# A helical minibinder against a Caldivirga START domain protein

A phenylalanine on a greasy stretch of helix was the landmark of this site on the Coenzyme Q-binding protein COQ10 START domain-containing protein from Caldivirga. Around it lay a proline-bearing loop, a tryptophan and several arginines. The binder was an 81-residue minibinder with three helices. All structures and outcomes here were computed, and no affinity was measured.

Target sequence: MIRLTIEMNANAPPEAIWRIISNVQNMPRYWYLHRDVKVLEKAGSYLRVLINLALPRPFSKEEALVRVSGQELMVMFNFIKGPLKGKHIIKVNNGNVVSTWSVNASLPLLIFKPWIIQRLRDATVNALARLINDAVNLSYLEYQP

Starting binder sequence: SEEEIERLEDELQEEFKELGIELREAIGSDSDEEVERLLERIEEIEANDDDDSPISRILRQIEKIIRKLDELDRLYDEQQQ

Each mutant was compared with the parent sequence, meaning the best design up to that point. Substitutions always refer to the binder.

## Around the target's Phe112

The first mutant changed phenylalanine 16 to methionine, isoleucine 66 to tyrosine and glutamine 80 to methionine. Phe16, on helix 1, had touched the target's Pro56, Phe59 and Phe112. On helix 3, Ile66 had met Phe112, while Gln80 lay against Tyr32 and hydrogen-bonded to the His34 backbone. The complex bearing these substitutions was likely looser than with the parent sequence. Tyr66 gained a hydrogen bond to the target's Ile111 backbone, but Met16 lost Pro56 and Met80 lost the His34 bond. The loss could not be pinned on any one substitution.

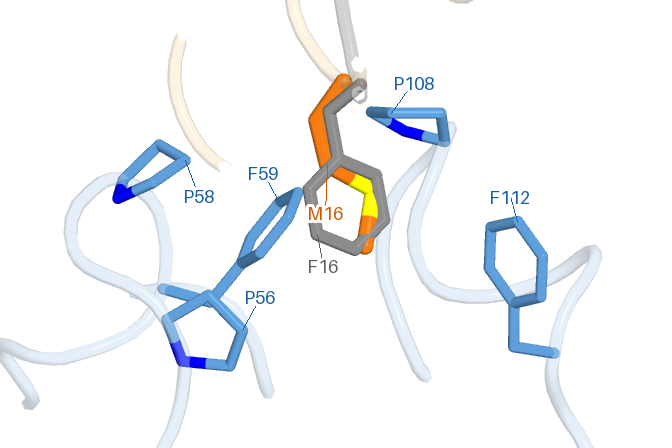
Phenylalanine 16 to methionine near the target's Pro56, Phe59 and Phe112, with the old side chain gray, the new one orange and target residues blue. The close-ups each come from a single predicted structure, whose polar contacts are dashed; a bond that most other predictions lack is treated as absent in the text.

Isoleucine 66 to tyrosine was then made alone, again replacing a side chain that touched the target's Phe112. Predicted affinity was preserved. The tyrosine kept that contact, while the binder's Asp70 and Gln79 lost their hydrogen bonds and helix 1 gained contacts, which may have balanced out.

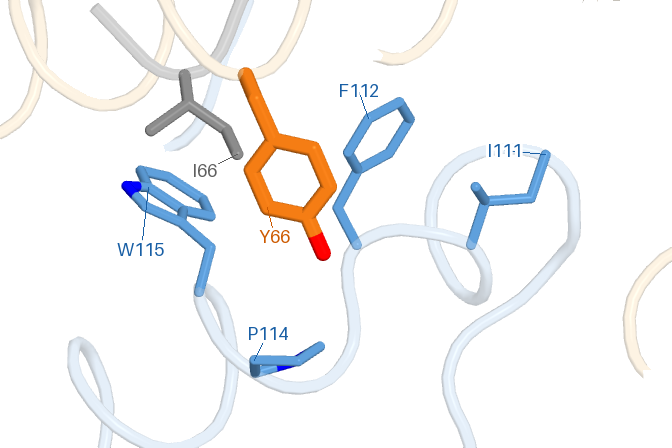
Isoleucine 66 to tyrosine beside the target's Ile111, Phe112 and Trp115.

## The Arg35 and Arg57 side

Glutamate 9 to tyrosine replaced a helix 1 residue that had formed a salt bridge with the target's Arg35 and touched Pro56. This variant was predicted to bind far worse. No reliable arrangement of the complex emerged, so the cause could only be inferred: tyrosine removed a negative charge and added bulk beside the target's loop.

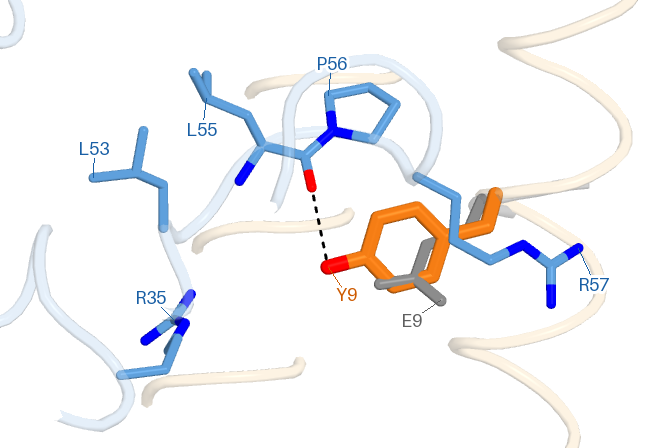
Glutamate 9 to tyrosine near the target's Arg35, Pro56 and Arg57.

Another mutant combined aspartate 10 to glutamine, leucine 19 to tryptophan and tyrosine 76 to leucine. Asp10 had paired with the target's Arg57, Leu19 had touched Phe112, and Tyr76 had rested against Arg35 and Ala54. The complex was likely far looser than with the parent sequence. Its geometry was too uncertain to interpret, and the lost charge, added bulk or missing ring could each have contributed.

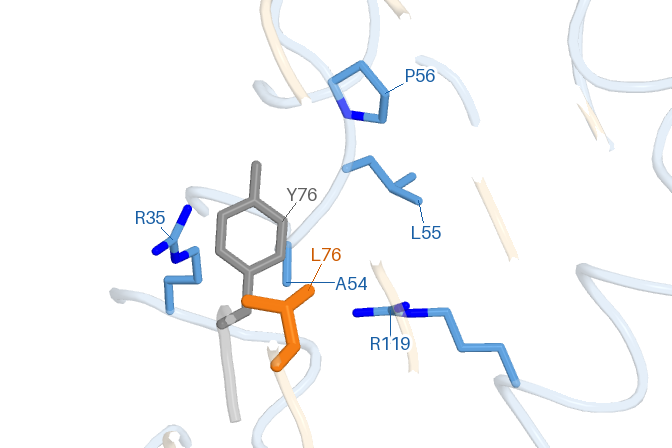
Tyrosine 76 to leucine near the target's Arg35, Ala54 and Leu55.

## Tyr32 and the Ile111 patch

Aspartate 77 to histidine altered a helix 3 residue lying against the target's Tyr32. Where this substitution was made, modelled affinity held steady. Histidine made the same contact, suggesting that the negative charge mattered little at this edge.

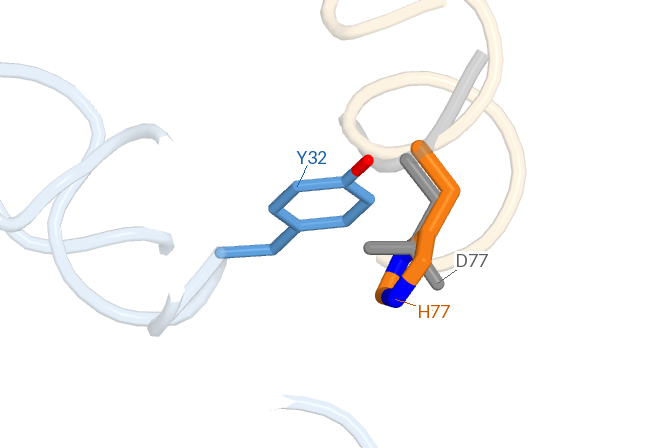
Aspartate 77 to histidine beside the target's Tyr32.

On helix 2, leucine 39 to methionine changed a neighbor of the target's Ile111. The variant was expected to bind about as well as the parent sequence. Methionine still touched Ile111 and, being nonpolar and similar in size, probably filled much the same space.

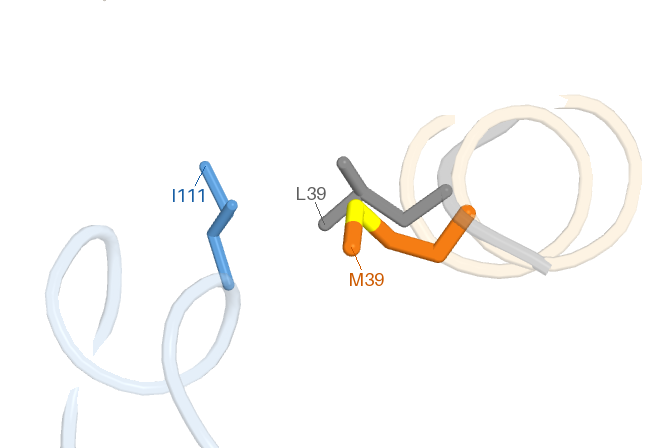
Leucine 39 to methionine beside the target's Ile111.

Glutamine 13 to glutamate, aspartate 32 to alanine and isoleucine 62 to tyrosine came together, one on each helix. The old residues had touched the target's Arg57, its Leu107, and its Ile111 and Phe112, respectively. The complex was likely tighter, and this mutant became the parent sequence. Glu13 added a salt bridge to Arg57, Tyr62 kept both hydrophobic partners, and Ala32 only grazed the target. The binder's Val35 also reached Leu110 and Ile111, and Phe16 reached Leu109. Better charge pairing and closer nonpolar packing were both plausible, but their shares were not separated.

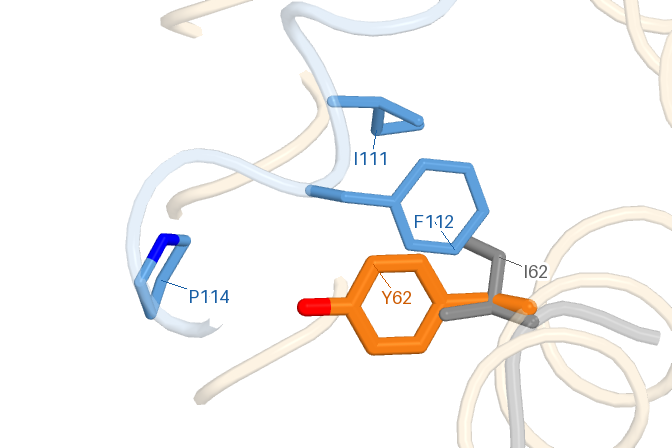
Isoleucine 62 to tyrosine beside the target's Ile111, Phe112 and Pro114.

## From Pro56 across to Pro114

Leucine 69 to asparagine affected a helix 3 residue that had spanned the target's Pro56 and Trp115. Predicted affinity fell steeply. Asn69 touched only Trp115, and the binder's Asp70 lost its hydrogen bond to that tryptophan. New salt bridges elsewhere did not compensate, probably because a polar amide was a poor replacement between two nonpolar rings.

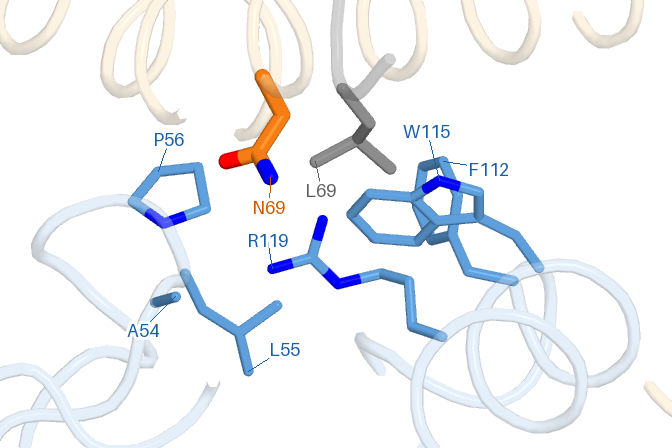
Leucine 69 to asparagine among the target's Pro56, Phe112 and Trp115.

Tyrosine 62 to phenylalanine removed the hydroxyl from a ring that touched the target's Ile111 and Phe112. The variant was predicted to bind far worse. Phe62 kept both partners, although the binder's Leu38 lost Ile111, Leu39 lost Pro114 and Tyr76 lost Ala54. The hydroxyl had shown no hydrogen bond to the target, so the contacts did not explain the size of the drop.

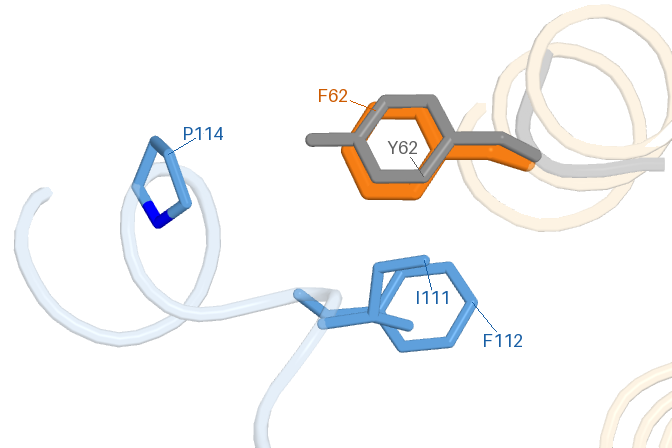
Tyrosine 62 to phenylalanine beside the target's Ile111, Phe112 and Pro114.

Leucine 39 to alanine shortened a side chain that by then touched the target's Ile111 and Pro114. The complex was likely tighter, and the substitution was carried into the parent sequence. Ala39 retained only Ile111, but its neighbors gained: Glu36 met Lys113 and hydrogen-bonded to the target's Met1 backbone, and Glu40 formed a salt bridge with Lys113. A small residue may have let helix 2 settle closer than leucine or methionine allowed.

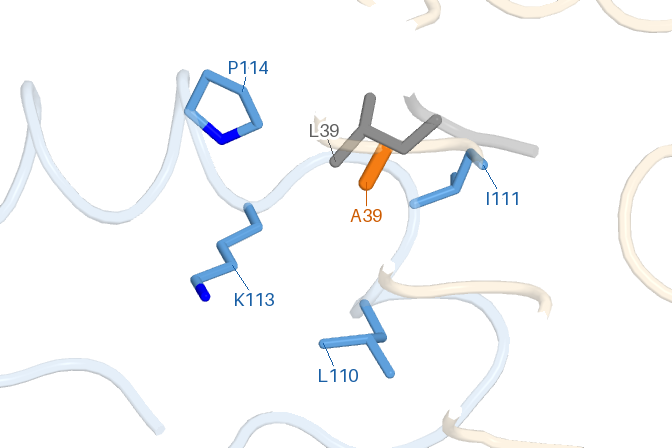
Leucine 39 to alanine near the target's Leu110, Ile111, Lys113 and Pro114.

Isoleucine 66 to tyrosine was made in this new parent sequence, where Ile66 touched the target's Phe112 and Trp115. Here modelled affinity slipped. Tyr66 kept both partners, so the contacts gave no clear reason. With tyrosine now at binder position 62, one helical turn away, there may have been less room for another ring than before.

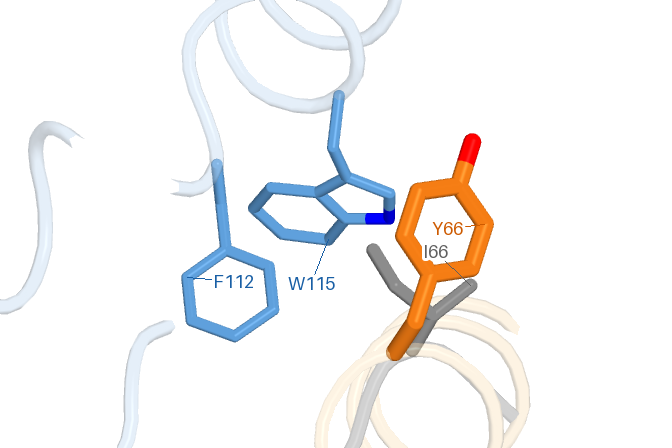
Isoleucine 66 to tyrosine beside the target's Phe112 and Trp115.

## The rim at Tyr32 and Lys113

Glutamine 80 to methionine changed a residue at the tip of helix 3 that now touched only the target's Tyr32. The variant was expected to bind about as well as the parent sequence. Met80 reached Pro28 and Arg35 too, but contacts so near the binder's end apparently added little.

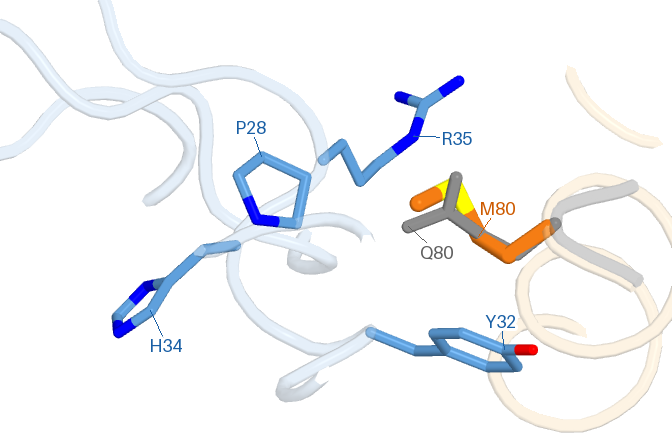
Glutamine 80 to methionine near the target's Pro28, Tyr32 and Arg35.

Glutamine 80 to arginine put a positive charge at the same spot beside the target's Tyr32. The complex was likely no different in strength. Arg80 hydrogen-bonded to the backbone of Pro28, Tyr32 and His34. Such bonds at an exposed edge compete with water, which may be why neither polar nor nonpolar additions paid off here.

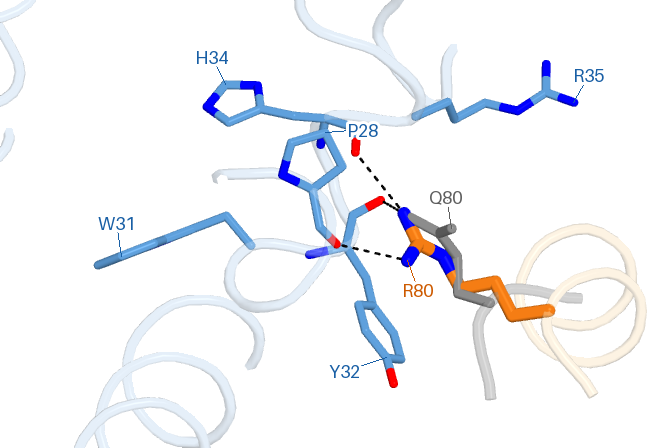
Glutamine 80 to arginine near the target's Pro28, Tyr32 and His34.

Glutamate 36 to aspartate trimmed a helix 2 residue that had touched the target's Leu110, paired with Lys113 and hydrogen-bonded to the Met1 backbone. Predicted affinity was preserved. Asp36 lost the Met1 bond but kept Leu110 and the salt bridge, suggesting that the extra reach was dispensable.

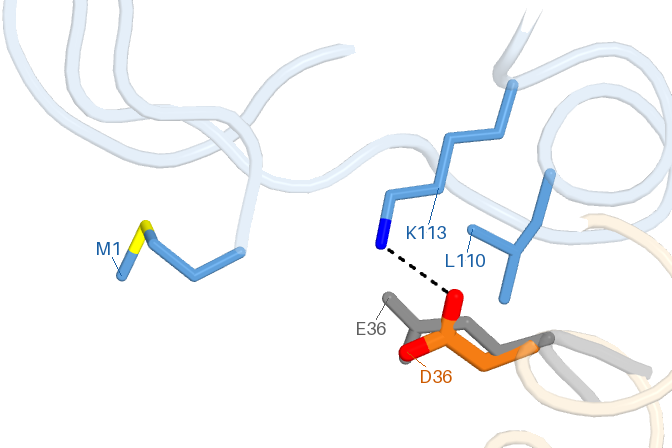
Glutamate 36 to aspartate near the target's Met1, Leu110 and Lys113.

## The two arginines and the Phe112 face

Tyrosine 76 to glutamate replaced a helix 3 ring that had lain against the target's Arg35, Ala54 and Leu55. The variant was predicted to bind far worse. Glu76 formed a salt bridge with Arg35 but gave up the ring's packing, and the binder's Gln79 lost its hydrogen bond to that arginine. A broad aromatic surface seemed to be worth more here than a complementary charge.

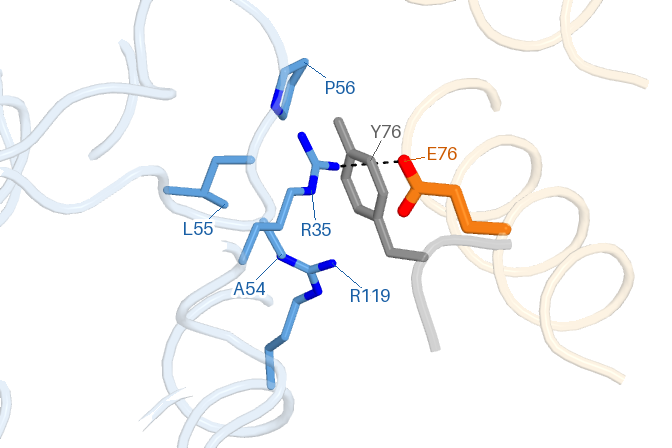
Tyrosine 76 to glutamate near the target's Arg35, Ala54 and Leu55.

Aspartate 10 to asparagine, leucine 19 to glutamate and isoleucine 66 to leucine were made together. Asp10 had paired with the target's Arg57, Leu19 had touched Phe112, and Ile66 had met Phe112 and Trp115. The complex was likely looser than with the parent sequence. Leu66 kept its partners, but Asn10 offered only a hydrogen bond and Glu19 scarcely reached the target. The lost salt bridge and the charge beside a greasy patch were both possible causes.

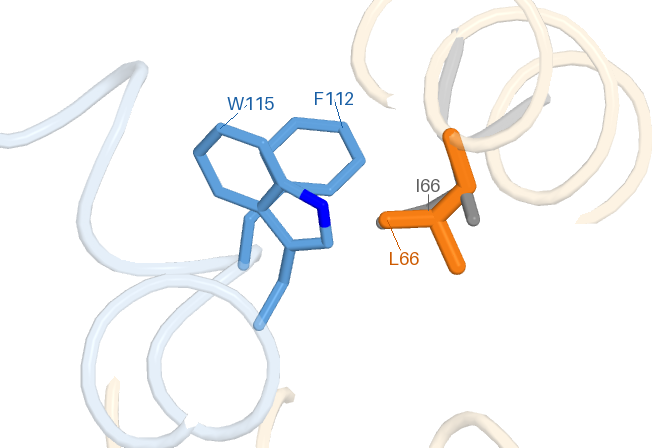
Isoleucine 66 to leucine beside the target's Phe112 and Trp115.

A further mutant carried glutamate 9 to glutamine, aspartate 10 to glutamine and isoleucine 42 to valine. The two acids had paired with the target's Arg35 and Arg57, respectively, and Ile42 on helix 2 had touched Ile111. Where these substitutions were made, modelled affinity slipped. Gln9 hydrogen-bonded to the backbone of Leu55 and Arg57, while Gln10 and Val42 were left with only faint contact. Neutralizing the acids may have cost attraction to the arginines, though the shorter valine could also have mattered.

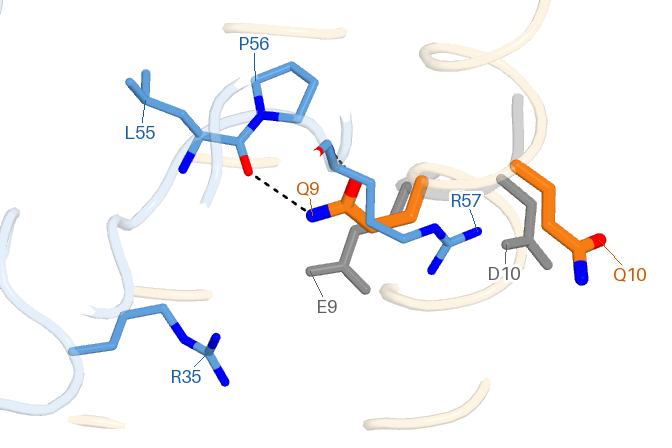
Glutamate 9 to glutamine and aspartate 10 to glutamine near the target's Arg35, Pro56 and Arg57.

Leucine 19 to glycine removed a helix 1 side chain that had rested on the target's Phe112. The variant was predicted to bind far worse. Gly19 made no consistent contact, and the binder's Leu23 lost the target's Pro108. Glycine probably left a gap and may have weakened the helix. Together with the tryptophan and glutamate mutants, this was consistent with a need for a medium-sized nonpolar residue.

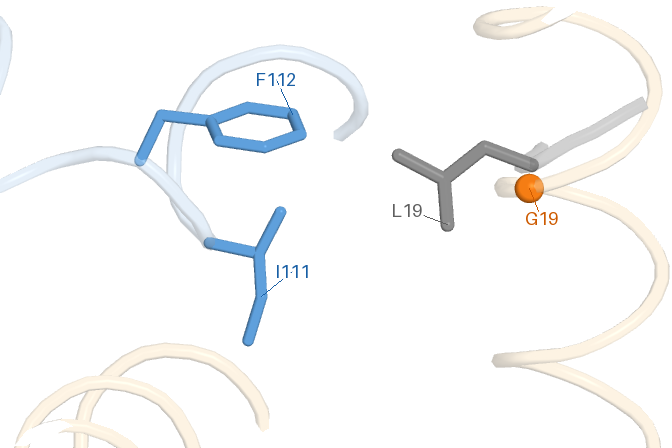
Leucine 19 to glycine beside the target's Ile111 and Phe112.

## The interface as a whole

The best design carried glutamine 13 to glutamate, aspartate 32 to alanine, leucine 39 to alanine and isoleucine 62 to tyrosine. It was predicted to bind far better than the starting design, with a confidently modelled interface.

Final binder sequence: SEEEIERLEDELEEEFKELGIELREAIGSDSAEEVERLAERIEEIEANDDDDSPISRILRQYEKIIRKLDELDRLYDEQQQ

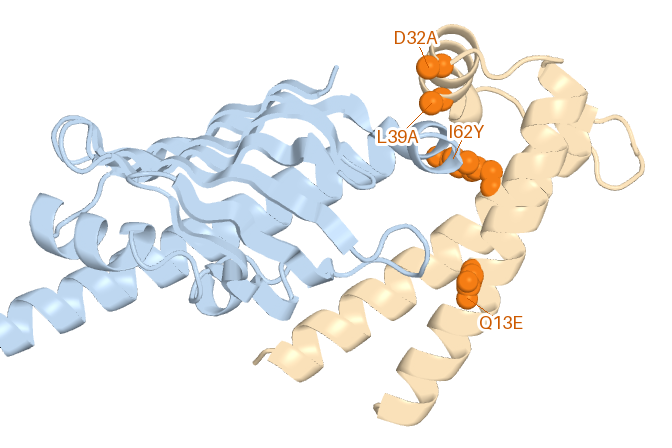
The whole final complex, with the target pale blue, the binder pale orange and side chains that differ from the start shown as orange spheres.

The predictions favored nonpolar cover over the target's Ile111, Phe112, Trp115 and Pro56, supplied by binder residues including Phe16, Leu19, Ile66 and Leu69. Single substitutions supported leucine at 19 and 69, isoleucine over tyrosine at 66 in the later design, and tyrosine over phenylalanine at 62. They also favored a small residue at 39 and the ring of Tyr76 against the target's Arg35, Ala54 and Leu55.

Around that core, the favored design set acids against the target's basic residues: Glu9 with Arg35, Asp10 and Glu13 with Arg57, Glu36 and Glu40 with Lys113, and Asp73 with Arg119. Support for these pairs came mostly from contacts and combined substitutions. Binder positions 77 and 80 tolerated the changes tried, and 36 accepted either acid. The predictions argued against a polar residue at 69, glycine at 19, tyrosine in place of Glu9, and trading the Tyr76 ring for a salt bridge.